Side-chain swaps in a minibinder against a DUF6314 protein

The target is a DUF6314 domain-containing protein from Rhodobacterales, or one domain of it.

Target sequence: MSKARQLGDFEGSWTLSRRIMPRRGAGAVFEGTAIWSRAHGGLRYVEKGLMQIDGQAGMQAERRYFWSGELSVFFEDGRFFHNVPPHGGETEHWCDPDTYKGIYDFTRWPQFEVTWQVTGPKKDYLSKTLYTRA

Starting binder sequence: GTKTYIIRFSRDGDEGRLIIIRHDDDDDDVEVEELEVPGRAFRSGTITITAPADATSIEDVLEILNLFAPFF

Here is the predicted structure of the unmutated complex.
């Protein structure tokens, strides 16, 4: 059982490395930077990096979330995404018709890993992301 | 040059909309495309993709969104 994480533990710049493994079709990797920065009521999360789908040219991609002091994660419009379990473990997100089952692993802190299993009529993939302090 | 795709996911009542704003970084040309994704509650959000203008199609962008965007 890892030490309980607090919001401030994430603040700053991180290198991220993500592998995406669909059940069918080409896999992908995403290499980049994630930044948690001070914002009103929590931390703003921004990740930027190069998405490389096997056999194709890479494309730069960026996405954004907001993290609250209770370790809840929100989309930019304020709608709830998921909770981060403070000791690590399972979490979930429902985006009808797709199910997102997540796992946070803090056992090697400050390095940590996030896994998402995504299942739905048009989505069936596993995503693993490793975060390392920049 | 490059093109920047700003993909906005928005909600109009119970219908989701995918708005794709394409900007060619070499000039001021801006194109807007709107795709409906009916029958779903959506979350609003933005994904920005920057790619080589002569080597990237809209279909390549949509493939990335399927693996990158947890809100459609």
């Amino acid at each position: 059982m890892s030490k309980a994480r607090q919001l401030g533990d994430f603040e700053g710049s991180w290198t991220l490395s993500r592998r995406i493994m669909p059940r069918r079709g080409a896999g992908a990797v995403f290499e980049g930077t994630a930044i948690w920065s001070r914002a009103h009521g929590g931390l703003r999360y921004v990740e930027k990096g190069l998405m490389q789908i096997d056999g194709q040219a890479g494309m730069q991609a960026e996405r954004r979330y907001f993290w609250s002091g209770e370790l809840s994660v929100f989309f930019e419009d304020g709608r709830f995404f998921h909770n981060v379990p403070p000791h690590g473990g399972e979490t979930e997100h429902w985006c009808d018709p797709d199910t997102y089952k997540g796992i946070y692993d803090f056992t090697r802190w400050p390095q940590f890993e996030v896994t998402w299993q995504v299942t739905g009529p048009k989505k069936d993939y596993l995503s693993k992301t490793l975060y390392t302090r920049a | 040059g490059t093109k920047t795709y700003i993909i906005r996911f928005s909600r109009d009542g119970d219908e989701g909309r995918l708005i794709i704003i394409r900007h060619d970084d070499d000039d001021d040309d801006v194109e807007v495309e709107e795709l409906e994704v009916p029958g779903r509650a959506f979350r609003s959000g933005t994904i920005t993709i920057t790619a080589p203008a002569d080597a990237t199609s809209i279909e390549d962008v949509l493939e990335i969104l399927n693996l990158f965007a947890p809100f459609f």

Every structure and binding outcome here is a computed prediction, and none is measured.

Step 1 makes the swap F72K in the starting design, the first reference, and is predicted to weaken binding. The binder's terminal Phe72 hydrogen bonds through its backbone to target Lys123. A second lysine nearby might be repelled, but the variant has no reliable pose to confirm this. Phe72 stays.

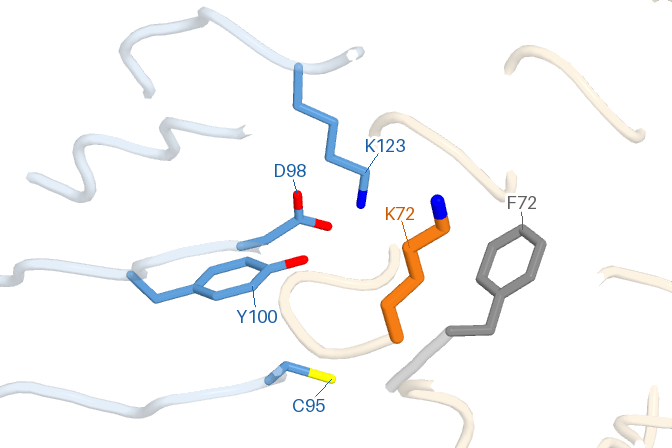
F72K near target Cys95, Asp98, Tyr100 and Lys123, with the old side chain gray, the new one orange and target residues blue. The close-ups each come from a single predicted structure, whose polar contacts are dashed; the text counts only contacts that most of the models share.

Step 2 tries A41P/T50I, and predicted binding is improved. In a binder loop, Pro41 rests against target Asp96, where alanine had no steady contact. On the binder's fourth strand, Ile50 keeps threonine's backbone hydrogen bond to target Gln60. Added packing or a stiffer loop may contribute, though neither swap is tested alone. Both enter the reference.

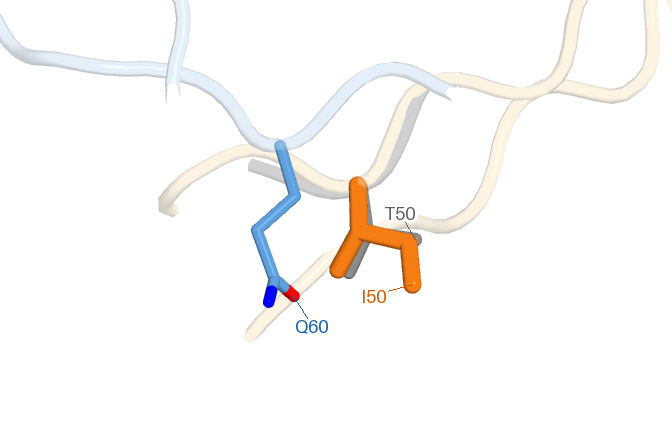
T50I beside target Gln60.

In step 3, F71L is expected to hurt greatly. Binder Phe71, in the terminal loop, lies against target Phe75, while the leucine variant cannot be placed with confidence. This suggests that the site needs the ring's size or shape as well as its hydrophobicity. The swap is dropped.

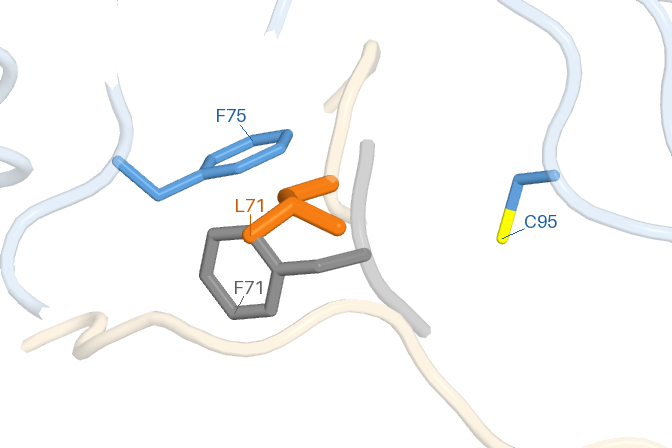
F71L with target Phe75 and Cys95.

With R43P in step 4, the modelled interaction gets stronger. Binder loop residue Arg43 touches target Cys95, whereas proline settles against target Phe75 and Arg79. The binder's backbone also gains hydrogen bonds to target Arg79, Asp77 and Tyr100. Proline plausibly holds the loop in a shape that suits this surface. The reference now carries A41P/R43P/T50I.

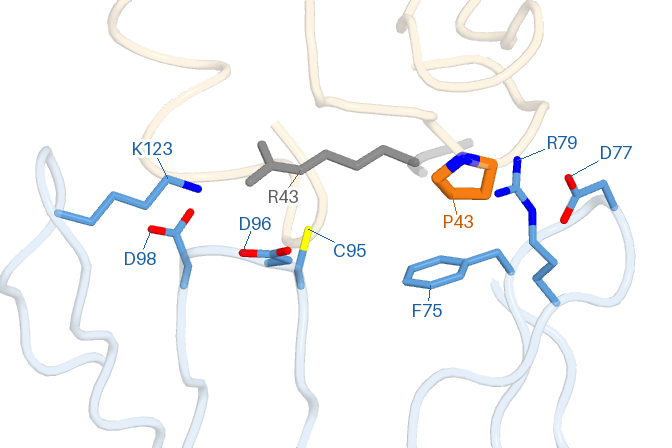
R43P among target Phe75, Asp77, Arg79 and Cys95.

Step 5, D60Y/P70Y, sharply reduces predicted binding and is discarded. Asp60 in the binder's helix contacts target Met59. Pro70 in its terminal loop nestles among target Phe75, Phe81 and Tyr100, with backbone hydrogen bonds to His93 and Tyr100. The variant gives no dependable pose. Tyrosine may overfill the proline's pocket, but either swap could be responsible.

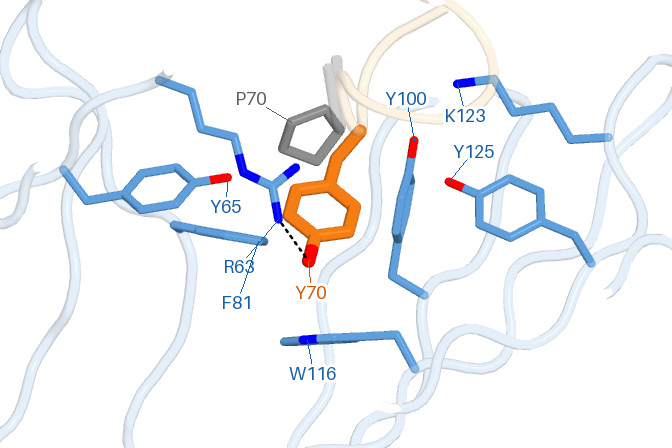
P70Y with target Arg63, Tyr65, Phe81 and Tyr100.

Step 6 introduces P70V/F71K, which is predicted to weaken binding greatly. Binder Val70 retains proline's aromatic neighbours, but the backbone bonds to target His93 and Tyr100 pass to binder Lys71. That lysine gives up the contact with target Phe75, pairs with Asp98 and approaches the positive Lys123. The salt bridge apparently cannot compensate for the rearranged loop, and the reference stands.

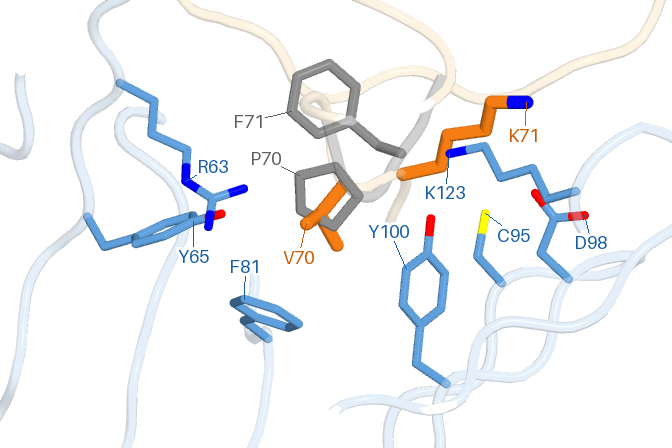
P70V/F71K near target Phe81, Cys95, Asp98, Tyr100 and Lys123.

T48E, in step 7, is expected to hurt. Position 48 of the binder's fourth strand pairs with the backbone of target Glu62 both before and after. Glutamate, however, brings a negative charge close to that acidic side chain, so repulsion is a likely cost. Thr48 is kept.

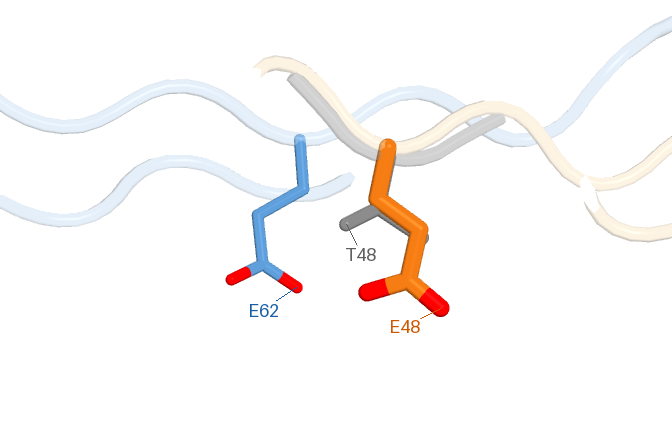
T48E beside target Glu62.

Step 8 combines E63F/F71L, and the modelled interaction gets much weaker. In the reference, binder helix residue Glu63 leans on target Ile53 and hydrogen bonds to Gln56, while binder Phe71 meets target Phe75. No trustworthy pose emerges for the variant. F71L is already very costly alone, so the effect of E63F is unclear. Neither is retained.

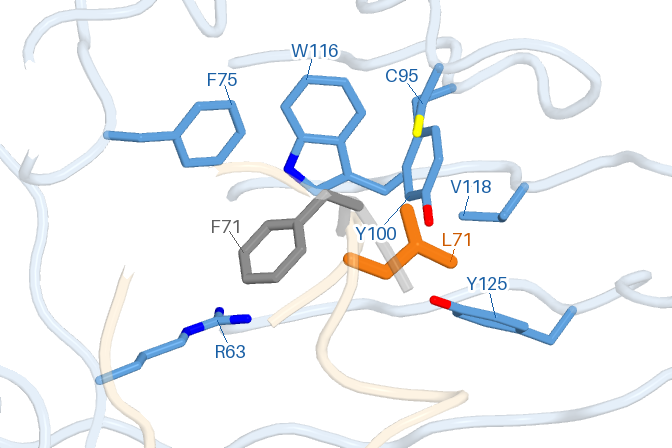
F71L, laid onto the earlier design's pose, with target Phe75, Cys95 and Tyr100.

Predicted binding is reduced by P43N/T48R in step 9. Binder Asn43 still touches target Phe75 but loses proline's packing against Arg79. Binder Arg48 keeps the strand pairing and lies against target Glu62, yet comes near the positive Arg64. Lost packing or charge repulsion could explain the result. The reference is unchanged.

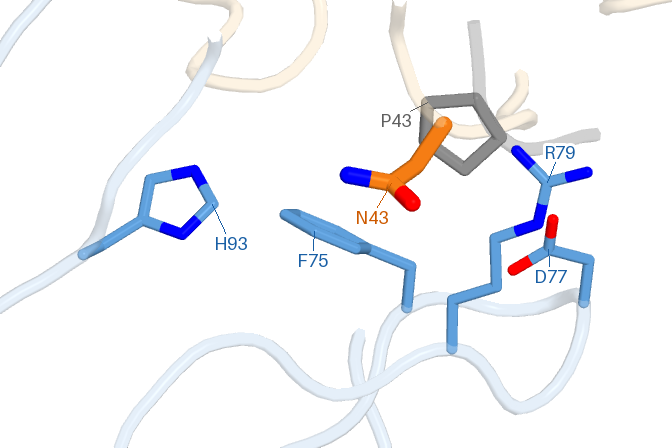
P43N with target Phe75, Asp77, Arg79 and His93.

Step 10, F42W/P70H, is expected to hurt severely. Binder loop position 42 keeps its backbone bond to target Arg79. Binder His70 gains hydrogen bonds to target Arg63 and Tyr65 and reaches Trp116, but loses Phe75 and His93. The new contacts may be a poor substitute for proline's fit, although tryptophan could share the blame. Both swaps are dropped.

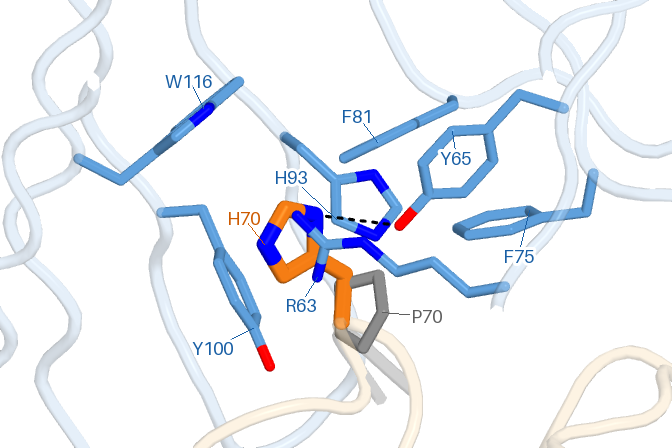
P70H among target Arg63, Tyr65, Phe75, His93 and Trp116.

Step 11 makes R40I/E63V, and predicted binding falls steeply. Binder loop residue Arg40 forms a salt bridge with target Asp98, whereas isoleucine finds no lasting partner. Binder Val63 only grazes target Ile53 and cannot make glutamate's hydrogen bond to Gln56. Either lost polar interaction may matter, and the reference keeps both.

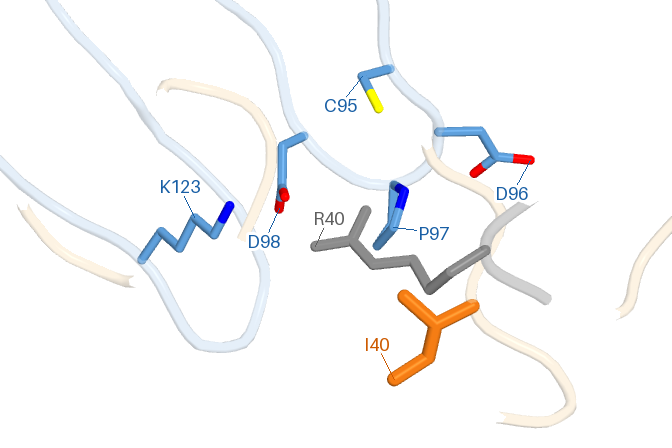
R40I near target Asp96, Pro97, Asp98 and Lys123.

The modelled interaction gets far weaker with I49Y/P70W in step 12. On the binder's fourth strand, Tyr49 contacts target Met59 as isoleucine does. Binder Trp70 leaves the proline's pocket for target Phe30, Met51, Ala61 and Arg63, the patch that binder Phe68 occupies in the reference, and the pose shifts. The large ring probably fits the original pocket poorly. The pair is set aside.

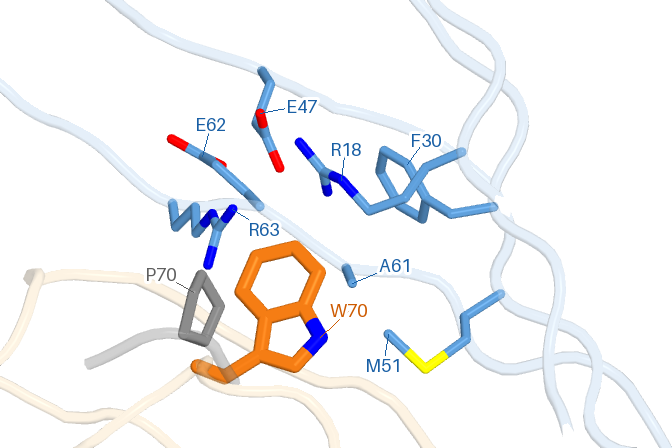
P70W, with the old binder laid onto the new pose, near target Phe30, Met51, Ala61 and Arg63.

In step 13, P43I/F72S is predicted to weaken binding by a large margin. Binder Ile43 only brushes target Phe75 and Arg79, where proline sits closely. Binder position 72 trades a glancing contact with target Lys123 for faint ones with Phe75, His93 and Cys95. The salt bridge from binder Arg40 also disappears, suggesting a less well seated loop. The reference stands.

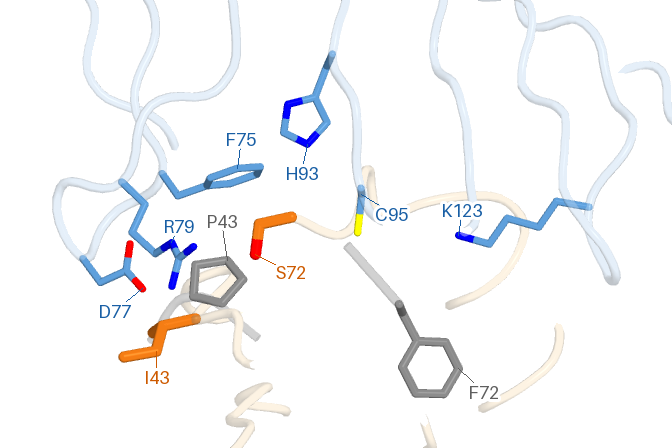
P43I/F72S with target Phe75, Arg79, His93, Cys95 and Lys123.

Step 14 tests P70W/F71V, and predicted binding is greatly reduced. Of proline's target partners, binder Trp70 keeps only Tyr100. Binder Val71 loses target Phe75 and scarcely reaches Tyr100 and Lys123. The terminal loop seems to lose most of its aromatic packing, and neither swap is carried forward.

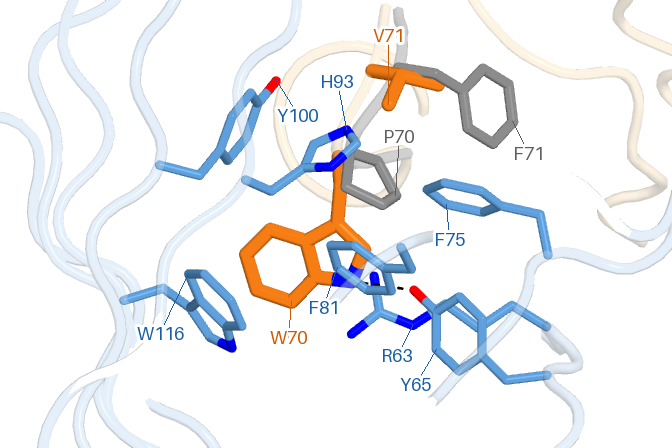
P70W/F71V among target Phe75, Phe81, His93 and Tyr100.

D60N/E63W, in step 15, is expected to hurt greatly and is discarded. Both swaps lie in the binder's helix, replacing acidic residues that contact target Met59, Ile53 and Gln56. The variant's placement is too uncertain for contacts to explain the loss.

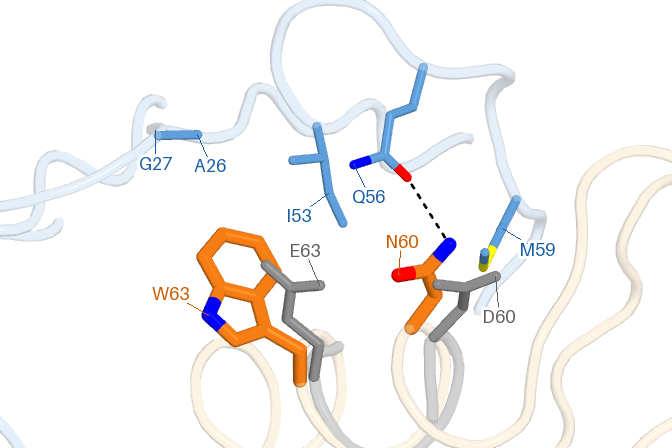
D60N/E63W near target Ile53, Gln56 and Met59.

Step 16 brings R40Y/F68Y, and the modelled interaction gets weaker. Binder Tyr40 exchanges the salt bridge to target Asp98 for packing against Cys95 and Asp96. In the binder's helix, Tyr68 keeps most of phenylalanine's contacts and hydrogen bonds to target Glu47, but loses Met51. The missing salt bridge or the cost of burying a hydroxyl may outweigh these gains. Both swaps are dropped.

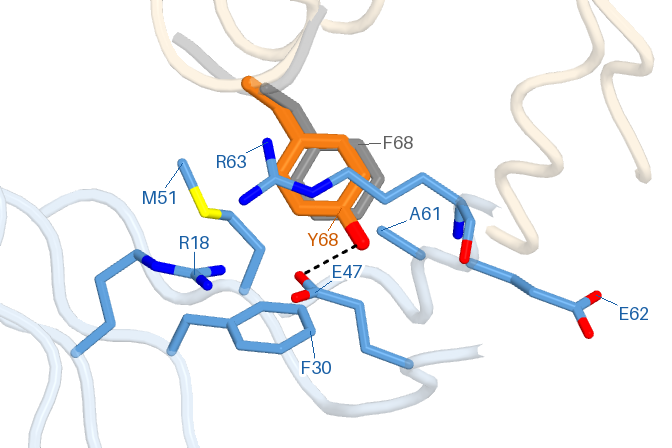
F68Y with target Phe30, Glu47, Met51 and Arg63.

Step 17, P41N/I64L, is predicted to strengthen binding greatly. Binder Asn41 keeps the backbone bond to target Arg79 and adds one from its side chain. In the binder's helix, Leu64 retains isoleucine's contacts with target Met51 and Met59 and also reaches Ala61. The extra hydrogen bond and fuller packing may both contribute. The pair enters the reference.

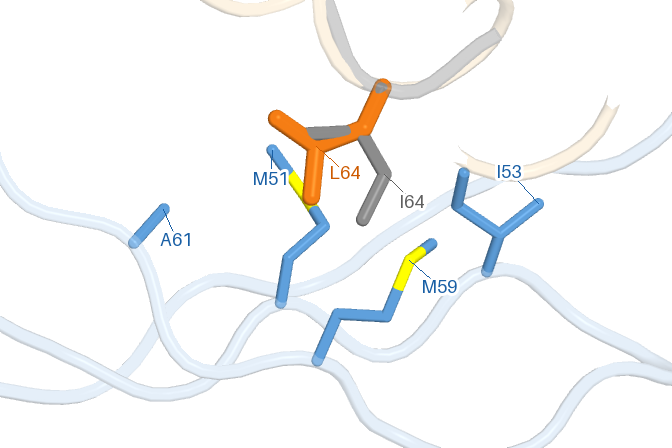
I64L with target Met51, Ile53, Met59 and Ala61.

The best design overall carries A41N/R43P/T50I/I64L. Its interface is modelled with confidence, and its predicted binding is much stronger than the starting design's.

Final binder sequence: GTKTYIIRFSRDGDEGRLIIIRHDDDDDDVEVEELEVPGRNFPSGTITIIAPADATSIEDVLELLNLFAPFF

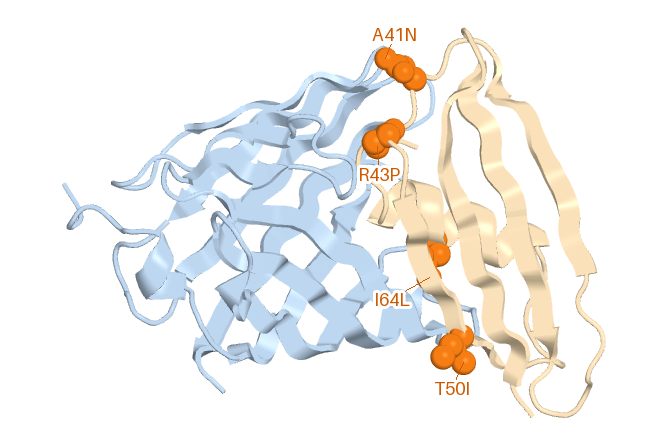
The final complex, with the target pale blue, the binder pale orange and side chains that differ from the start as orange spheres.

The predictions favor a binder whose terminal loop sets a compact Pro70 among target Phe75, Phe81 and Tyr100, with an aromatic Phe71 against Phe75. Its helix presents hydrophobic Leu64, Leu67 and Phe68 to the surface around target Phe30, Met51 and Ile53, while binder Glu63 hydrogen bonds to target Gln56. Binder positions 48 and 50 pair with the backbone of target Glu62 and Gln60, with neutral threonine preferred at 48. In the preceding binder loop, the favored combination is positive Arg40 facing target Asp98, polar Asn41 bonding to target Arg79, and rigid Pro43 against target Phe75 and Arg79.

Single swaps argue against leucine at binder position 71, lysine at 72 and glutamate at 48. Replacing binder Pro70, Pro43, Arg40, Asp60 or Glu63 also accompanies weaker predicted binding each time, though that evidence comes only from paired swaps.